Edits to a minibinder against shikimate dehydrogenase

Bacterial shikimate dehydrogenase, the target: MLVRGTTRIFGIFGDPVAHSLSPLMQNEAFSCAGIDGIYVPFHVAPAALEQGVASLRALKIAGVNVTIPHKEAVCQYLDFVDPEARLIGAVNTIVNRDGLLCGYNTDGKGLLRSLAEDLEFAPRGKRILLLGAGGACRAALVALARGGAAWIGIANRTPARAAALVEEFHISLGGTALASFSLAAEDLSSLAEIDLLVNTSALGLKGESFPEIPWSSFNPGARVYDMVYTRSGTPLLHAARDRGYAAADGLGMLAGQGEESFALWTGTAPPSGVMKGRLLAEFSER

Starting 91-residue binder: RRRRSSDASDAEFDAQLAALDQALADTDDPHERQLIADVQTFFRQIRALARRTDDPDDFRDDVEDFALQYINNFASGDSADAFRDVLAFFL

In silico complex, binder last:
């Protein structure tokens, strides 16, 4: 890779950030697309976030991703926040348009890309169950509802948090019927005709037992998506596949959100399959 | 050990961070040093969550959401396993 005076600078703000997979996939995409750009990690502590954002203008950095812990707090320092990112309440992508800092959230679109590519699933008219009630759940909820889902249930260990999301969104996402649940089996037993389950939580990350899933409520062609990914697969993915459901992990969403950010920065889609292929190669080497 | 209540003392967090400072002093390997530094960052950020969250269930949900975002950005292997072990300590 050759860096010259015209090379555009991209990166990611995070704390910590050293283990981010985004530099691997974004730099591969810049190279394959023949775009003179590099993508670097920026370790930005919370106390330095305002200065970090100001540096984008001063150094003419073309764009950055934003990850934990900055996705919510960064919004106050931007000149524009995209309406979808406002609904989600978080920004993961900044585009620098000649000093005008514009914030976006590509996590929802990344999920939709992965559902289409990995599971041949489109949300229009579908009944969807989300596990979790955090920031990843908000991104999924907004994307799936705006994609035309007929019904979305939100099930969480702390039921009040799921109920709060329904209360927050039932008007602004009024084309989709919303409901909230606990993770208790008797609460979930009334569910019917589920077309997609998405785990938006950290459940199963350390290999622990997964909550009882209402498999009897699933349509025969239902799909299962786990935002958690591991080399050997998660308990949710194993359980779904053992029952004959098509299932995918969050690696596709990681690539998908990266592809959407790349398109925002460059005006063009990255070469097909390059980002996911780079991520899969990383797991194979390990 | 499982996560104690949301009112776990700053002294308890400080003790964990001091043990990690000692682990840094005991290793020269750059990858291990970076991993230890990242674990320290994770503990500091969980302490910040504890200071601003009174409800233990809200704290646990916030820690899980926080952890998901970290894990989704990591390559597999020892670093991801170390974060999973730290997560298990709090949850």
């Amino acid at each position: 890779m050759l860096v010259r005076g015209t090379t555009r600078i991209f990166g990611i703000f995070g704390d910590p950030v050293a283990h981010s997979l985004s530099p691997l996939m974004q730099n591969e995409a810049f190279s394959c697309a023949g775009i003179d750009g590099i993508y670097v990690p920026f370790h930005v502590a919370p106390a330095a976030l305002e200065q970090g954002v100001a540096s984008l203008r001063a150094l003419k950095i073309a764009g950055v991703n934003v990850t934990i812990p900055h996705k919510e707090a960064v919004c106050q320092y931007l000149d524009f926040v995209d309406p979808e990112a406002r609904l989600i309440g978080a920004v993961n992508t900044i585009v620098n348009r000649d000093g005008l800092l514009c914030g976006y959230n590509t996590d929802g679109k990344g999920l939709l890309r992965s559902l289409a590519e990995d599971l041949e699933f489109a949300p229009r008219g579908k009944r969807i169950l989300l596990l979790g009630a955090g920031g990843a759940c908000r991104a999924a909820l907004v994307a799936l509802a705006r994609g035309g889902a007929a019904w979305i249930g939100i099930a969480n260990r702390t039921p009040a948090r799921a109920a709060a999301l329904v209360e927050e969104f039932h008007i602004s996402l009024g084309g989709t019927a919303l409901a909230s649940f606990s993770l208790a089996a008797e609460d979930l037993s009334s569910l019917a005709e589920i077309d997609l389950l998405v785990n938006t939580s950290a459940l199963g990350l350390k290999g622990e037992s997964f909550p009882e899933i209402p498999w009897s409520s699933f349509n025969p062609g239902a799909r299962v998506y786990d935002m958690v990914y591991t080399r050997s697969g998660t308990p949710l993915l194993h359980a779904a596949r053992d029952r004959g459901y098509a299932a995918a992990d969050g690696l596709g969403m990681l690539a998908g959100q990266g592809e959407e950010s790349f398109a925002l920065w460059t005006g063009t889609a990255p070469p097909s399959g390059v980002m996911k292929g780079r991520l899969l190669a990383e797991f194979s080497e390990r | 050990r499982r996560r104690r209540s949301s009112d776990a003392s700053d002294a308890e967090f400080d003790a964990q961070l001091a043990a990690l400072d000692q682990a840094l002093a005991d290793t020269d390997d750059p990858h291990e040093r970076q991993l230890i530094a990242d674990v320290q960052t994770f503990f500091r950020q969980i302490r910040a969550l504890a200071r601003r969250t009174d409800d233990p269930d809200d704290f646990r949900d916030d820690v899980e959401d926080f952890a998901l975002q970290y894990i989704n950005n990591f390559a597999s292997g020892d670093s991801a396993d170390a974060f999973r072990d730290v997560l298990a300590f709090f949850l």

The site spanned target loops around Pro16, Ile68, Leu205 and Tyr229, together with Arg157 and Arg161. Binder helices 2 and 3 supplied most contacts. All structures and outcomes here were model predictions, plausible but untested by experiment.

Each variant was built on and compared with the reference, the best design so far. Edited residues belong to the binder, and their contact partners to the target.

1. Gln34Val (helix 2) and Leu68Val (helix 3) replaced residues lying against Ala18 and against Thr200, Ser201 and Val228, respectively. Predicted affinity was essentially unaltered, and the reference stood. Val34 only grazed the target, while Val68 traded Val228 for Ala202, suggesting that neither original side chain was essential.

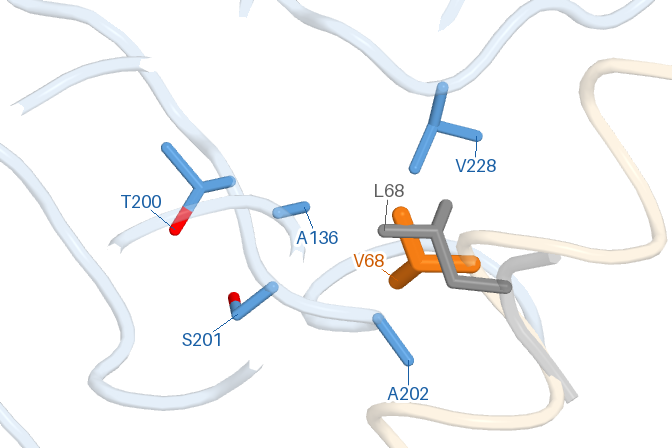
Leu68Val near Thr200, Ser201, Ala202 and Val228, with the old side chain gray, the new orange and target residues blue. Throughout, dashed lines are the polar contacts of just the one model drawn; the description keeps to bonds found in a majority of the models.

2. Asp38Glu (helix 2) lengthened a residue contacting Pro16 and His19. Asp61Asn (helix 3) neutralized one that hydrogen-bonded to Asn156 and Thr158 and paired with Arg157 and Arg161. Owing to these edits, the modelled complex weakened, and both were dropped. No reliable pose emerged. Losing the charge between two arginines was a plausible cause, although Asp38Glu could have contributed.

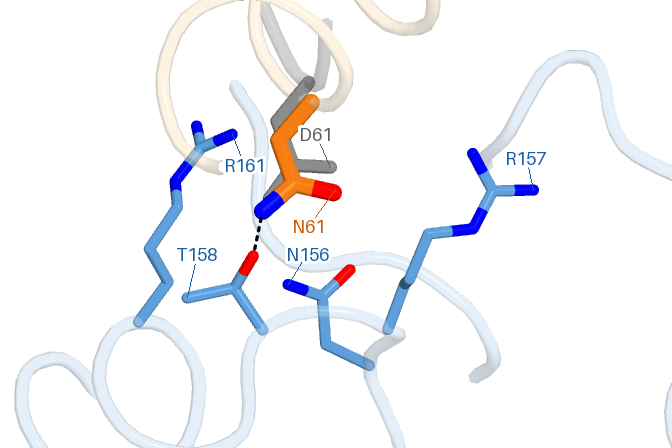
Asp61Asn near target Asn156, Arg157, Thr158 and Arg161.

3. Thr41Ile (helix 2) altered a contact with Asp15 and Pro16, and Ile71Leu (helix 3) one with Leu205. The predicted strength of binding grew, and this variant became the reference. Ile41 kept both partners, while Leu71 also reached Tyr229. Better nonpolar packing at either position may have been responsible.

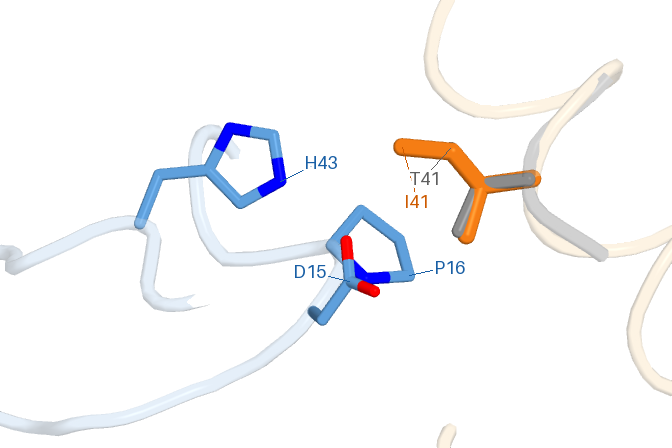
Thr41Ile near target Asp15, Pro16 and His43.

4. Gln45His (helix 2), Asn73Thr (helix 3) and Leu87Arg (helix 4) changed residues touching the Asp15 backbone, the Pro16 backbone, and Leu205 and Lys206, respectively. Computed affinity stayed similar, so none was adopted. His45 added a hydrogen bond to Asp15, Thr73 bonded to Thr67, and Arg87 paired with Glu208. Losses elsewhere, including the salt bridge from binder Glu64 to Arg157, perhaps offset these gains.

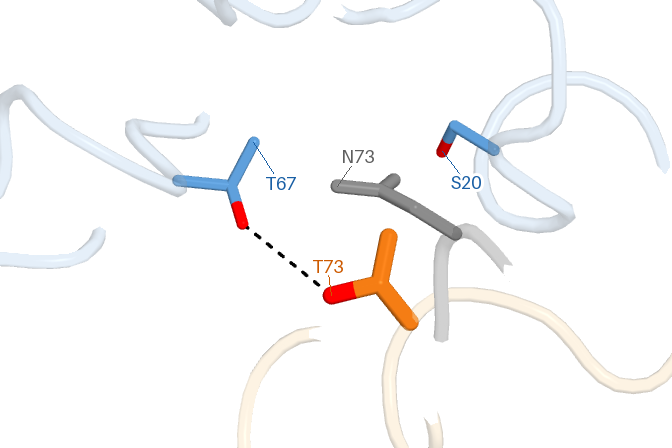
Asn73Thr near target Ser20 and Thr67, with the old binder laid onto the new pose.

5. Ile41His, Tyr70Val and Leu71Met replaced residues resting on Asp15 and Pro16, on Pro16 and Ile68, and on Leu205 and Tyr229, respectively. With these edits, the predicted complex weakened, and the reference remained. His41 hydrogen-bonded to Asp15, but Val70 lost Pro16 and a bond to the Asp15 backbone, and Met71 lost Tyr229. Reduced packing probably outweighed the polar gain.

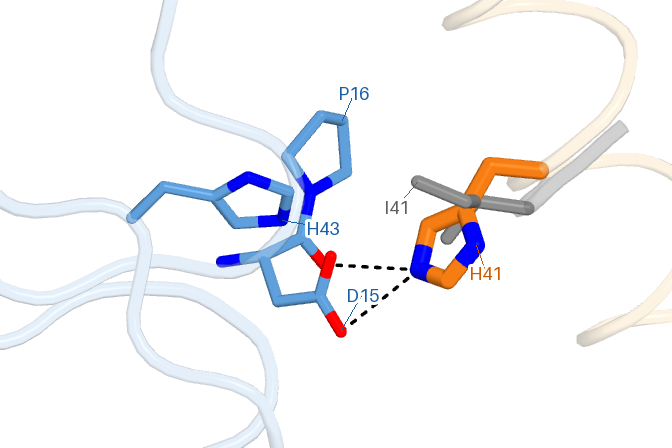
Ile41His near target Asp15, Pro16 and His43.

6. Asp38Ser shortened a contact with Pro16, and Glu64Lys (helix 3) reversed a charge paired with Arg157. The computed strength of binding shrank sharply, and the variant was discarded. Ser38 still met Pro16. Lys64 formed a salt bridge with Glu208 but sat near Arg157, making repulsion the likelier explanation.

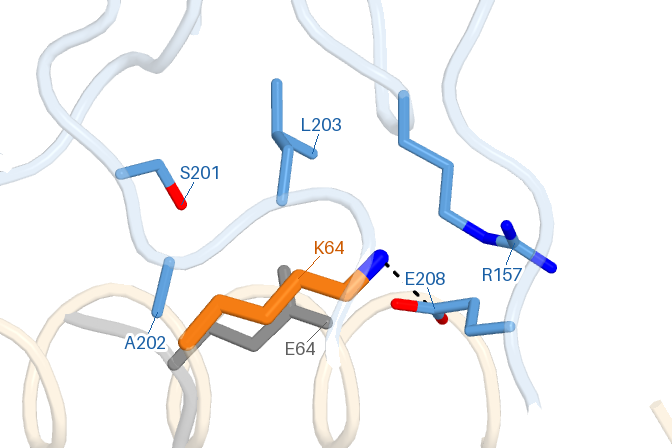
Glu64Lys near target Arg157, Ala202 and Glu208.

7. Leu35Phe (helix 2) and Arg84Glu (helix 4) changed marginal contacts with His19 and with Leu205 and Thr230. Asp61Arg replaced the acid held by Asn156, Arg157 and Thr158. Predicted affinity was severely compromised, and nothing was retained. The pose was uncertain, but a bulky cation beside two target arginines was presumably unfavorable.

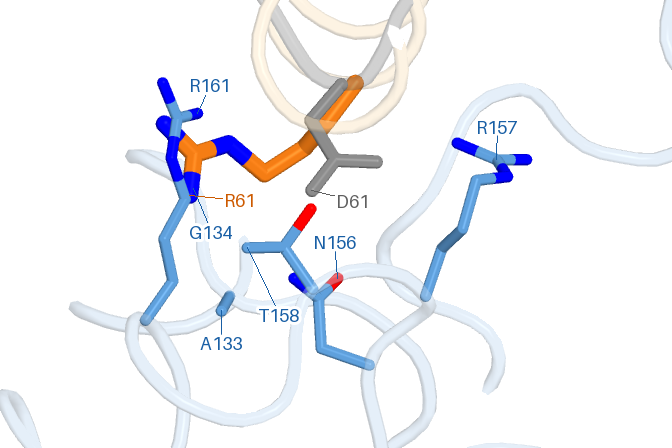
Asp61Arg near target Asn156, Arg157, Thr158 and Arg161, with the variant laid onto the earlier design's pose.

8. Phe66Tyr (helix 3) modified a contact with Ile68, and Phe74Asn, in the following loop, one with Pro16. Owing to the pair, the modelled complex strengthened, giving a new reference. Tyr66 stayed on Ile68, while Asn74 met His19 and hydrogen-bonded to the Ser20 backbone. An amide may have suited this polar backbone better, though the edits were not separated.

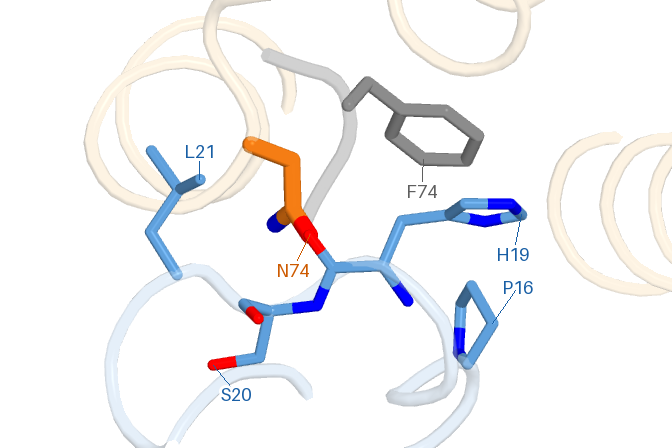
Phe74Asn near target Pro16, His19 and Ser20.

9. Glu64Asp shortened a residue now against Ala202, and Asn73Leu removed an amide now hydrogen-bonded to Ser20, Leu21 and Ser22. For this variant, the predicted strength of binding fell, and it was set aside. Asp64 paired with Arg157. Leu73 touched Thr67 and kept a main-chain bond to Leu21, but the lost side-chain hydrogen bonds were probably costly.

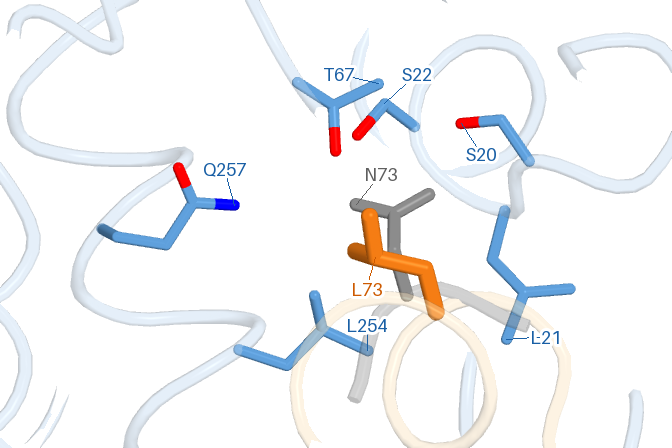
Asn73Leu near target Ser20, Leu21, Ser22 and Thr67.

10. Ala8Leu and Gly77Ser changed loop residues with little or no target contact, and Gln69Glu (helix 3) charged one lying on Ile68. Expected affinity was about the same, leaving the reference in place. Leu8 made no steady contact, and Ser77 met His19. Glu69 paired with Lys71 but approached Asp107, so attraction and repulsion may have cancelled.

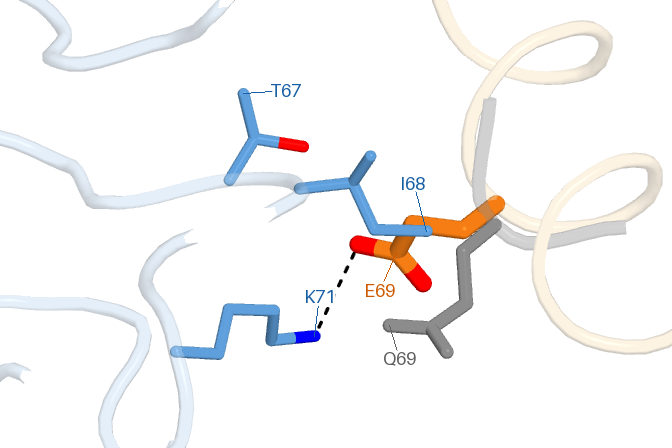
Gln69Glu near target Thr67, Ile68 and Lys71.

11. Tyr70Phe and the loop edit Ser76Glu altered contacts with Ile68 and Phe283, while Asn73Leu again removed the amide bonded to Ser20, Leu21 and Ser22. The modelled complex weakened, and the edits were rejected. Phe70 added Pro16 and Glu76 reached Arg231, but Leu73 made only glancing contacts. As in variant 9, lost hydrogen bonding was the likely liability.

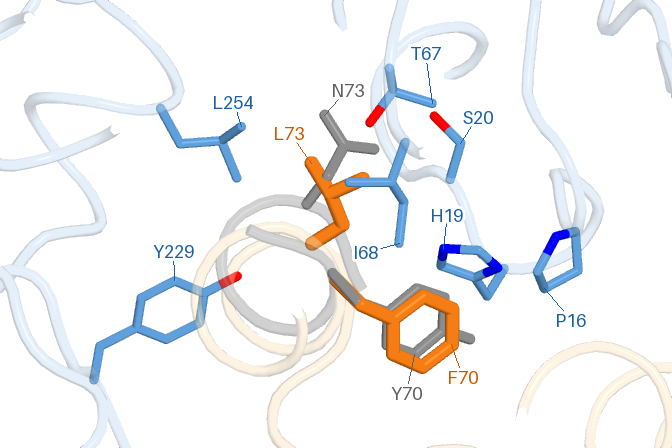
Asn73Leu and Tyr70Phe near target Pro16, Ser20, Thr67 and Ile68.

12. Leu68Tyr enlarged a residue against Thr200, Ser201, Met227 and Val228. Asn73Asp charged the partner of Ser20 and Ser22, and Ala75Gly trimmed a loop contact with Phe283. The predicted strength of binding persisted, and the reference was kept. Tyr68 reached Ala136, and the Gly75 backbone bonded to Tyr229. Asp73 preserved the serine hydrogen bonds, which probably explained its tolerance.

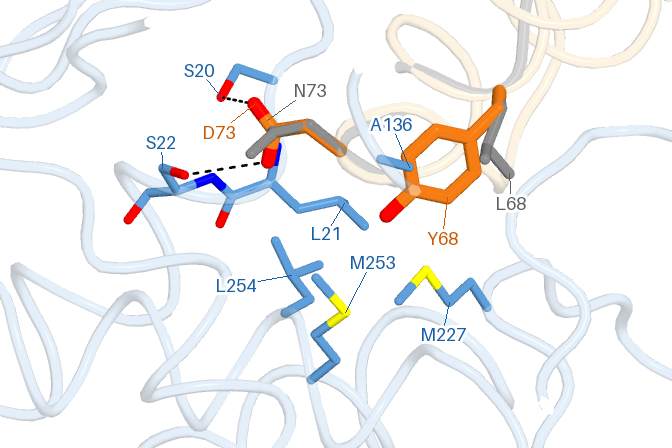
Asn73Asp and Leu68Tyr near target Ser20, Ser22, Ala136 and Met227.

13. Gln34Arg, Asp57Pro (helix 3) and Tyr70Arg replaced contacts with Ala18, Arg157 and Ile68, respectively. Computed affinity was heavily compromised, and none was carried forward. Arg34 approached the like-charged Arg286, Pro57 lost the Arg157 salt bridge, and Arg70 left Ile68. Repulsion, lost pairing and poorer packing could each have contributed.

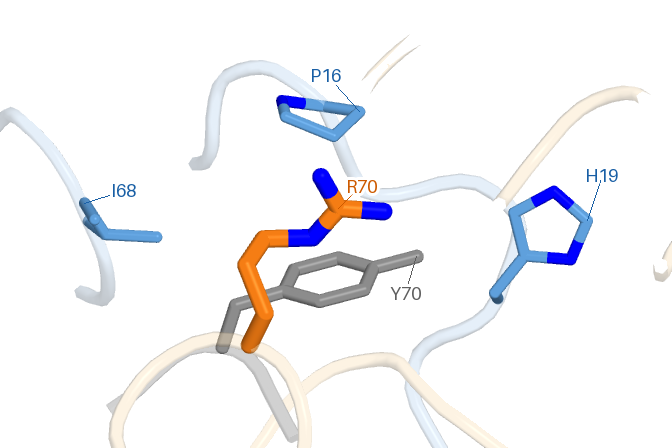
Tyr70Arg near target Pro16, His19 and Ile68.

14. Asp62Tyr (helix 3) removed a salt bridge with Arg161, and Leu68Ala truncated the residue against Thr200, Ser201, Met227 and Val228. The modelled complex held about as before, and the reference was unchanged. Tyr62 merely brushed Arg161, while Ala68 rested on Ser201 and Ala202. Both positions appeared permissive.

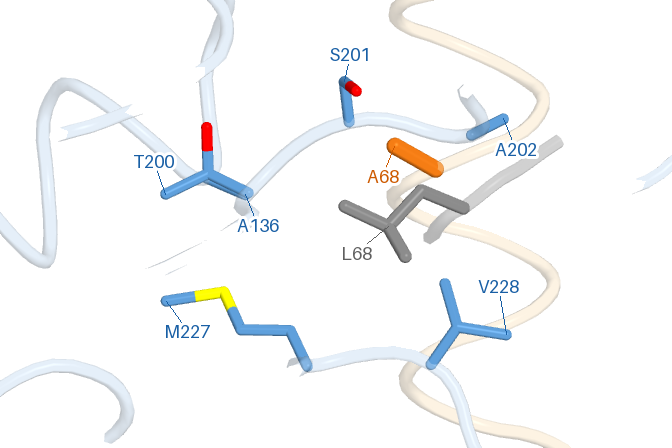
Leu68Ala near target Thr200, Ser201, Ala202, Met227 and Val228.

15. Ile41Tyr enlarged the residue on Asp15 and Pro16, and Leu87Ala trimmed one skimming Leu205 and Lys206. The expected strength of binding shrank, so both were dropped. Tyr41 hydrogen-bonded to Asp15, but binder Asp38 and Phe42 lost Pro16. The large ring may have disturbed neighboring packing.

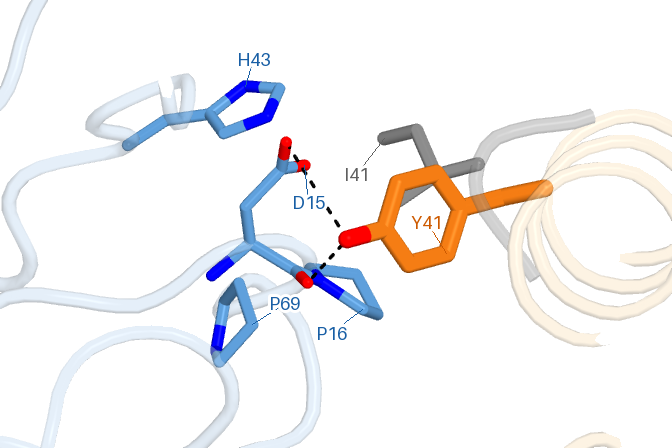
Ile41Tyr near target Asp15, Pro16, His43 and Pro69.

16. Gln34Glu, Gln69Glu and Ser76Glu placed acids at contacts with Ala18, Ile68 and Phe283, respectively. Predicted affinity improved, and the variant became the reference. Glu34 had no steady partner, and Glu76 stayed on Phe283. Glu69 kept Ile68 and paired with Lys71, while binder Asp65 paired with Arg161. Charge complementarity may have helped, but both salt bridges had appeared in variant 10 without net benefit, so the contacts did not fully explain the gain.

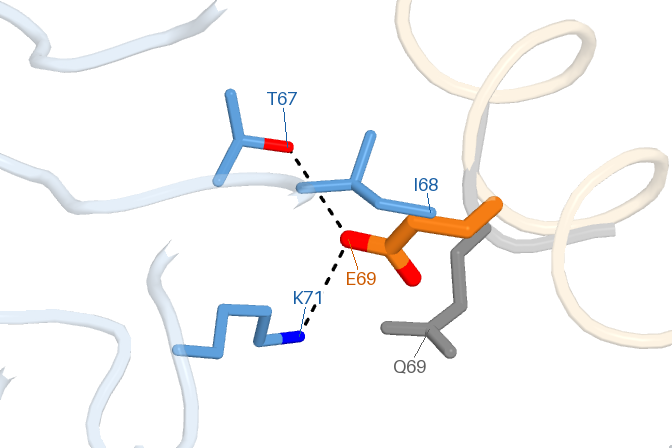
Gln69Glu near target Thr67, Ile68 and Lys71.

Variant 16 was the best overall, with a confidently modelled interface and predicted binding far better than the start. It carried Gln34Glu, Thr41Ile, Phe66Tyr, Gln69Glu, Ile71Leu, Phe74Asn and Ser76Glu.

Final sequence: RRRRSSDASDAEFDAQLAALDQALADTDDPHERELIADVQIFFRQIRALARRTDDPDDFRDDVEDYALEYLNNNAEGDSADAFRDVLAFFL

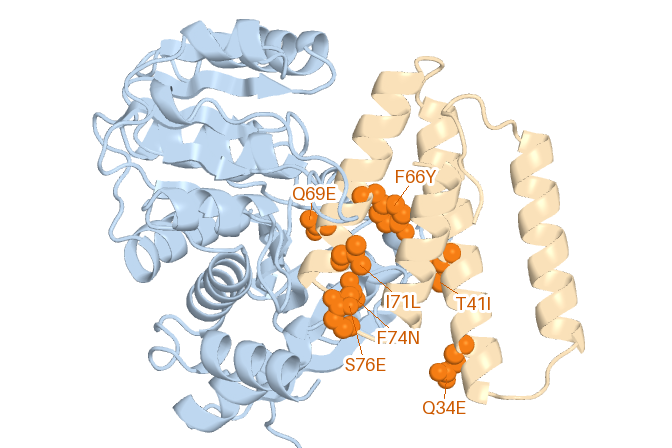
The final complex, with the target pale blue, the binder pale orange and side chains differing from the start as orange spheres.

Because edits came in groups, individual preferences remained inferences. The predictions favored an acidic helix 3 facing target Arg157 and Arg161, centered on binder Asp61 and supported by Asp57 and Asp65, with Glu69 opposite target Lys71. They favored nonpolar packing by binder Ile41 on Pro16, tyrosines 66 and 70 around Ile68 and Pro16, and Leu71 on Leu205. Small polar residues suited binder positions 73 and 74 beside target His19 to Ser22, whereas position 68 tolerated sizes from alanine to tyrosine. The predictions disfavored cations at binder positions 61 and 64, loss of the acid at 61, polar rings at 41, valine or arginine at 70, and leucine at 73.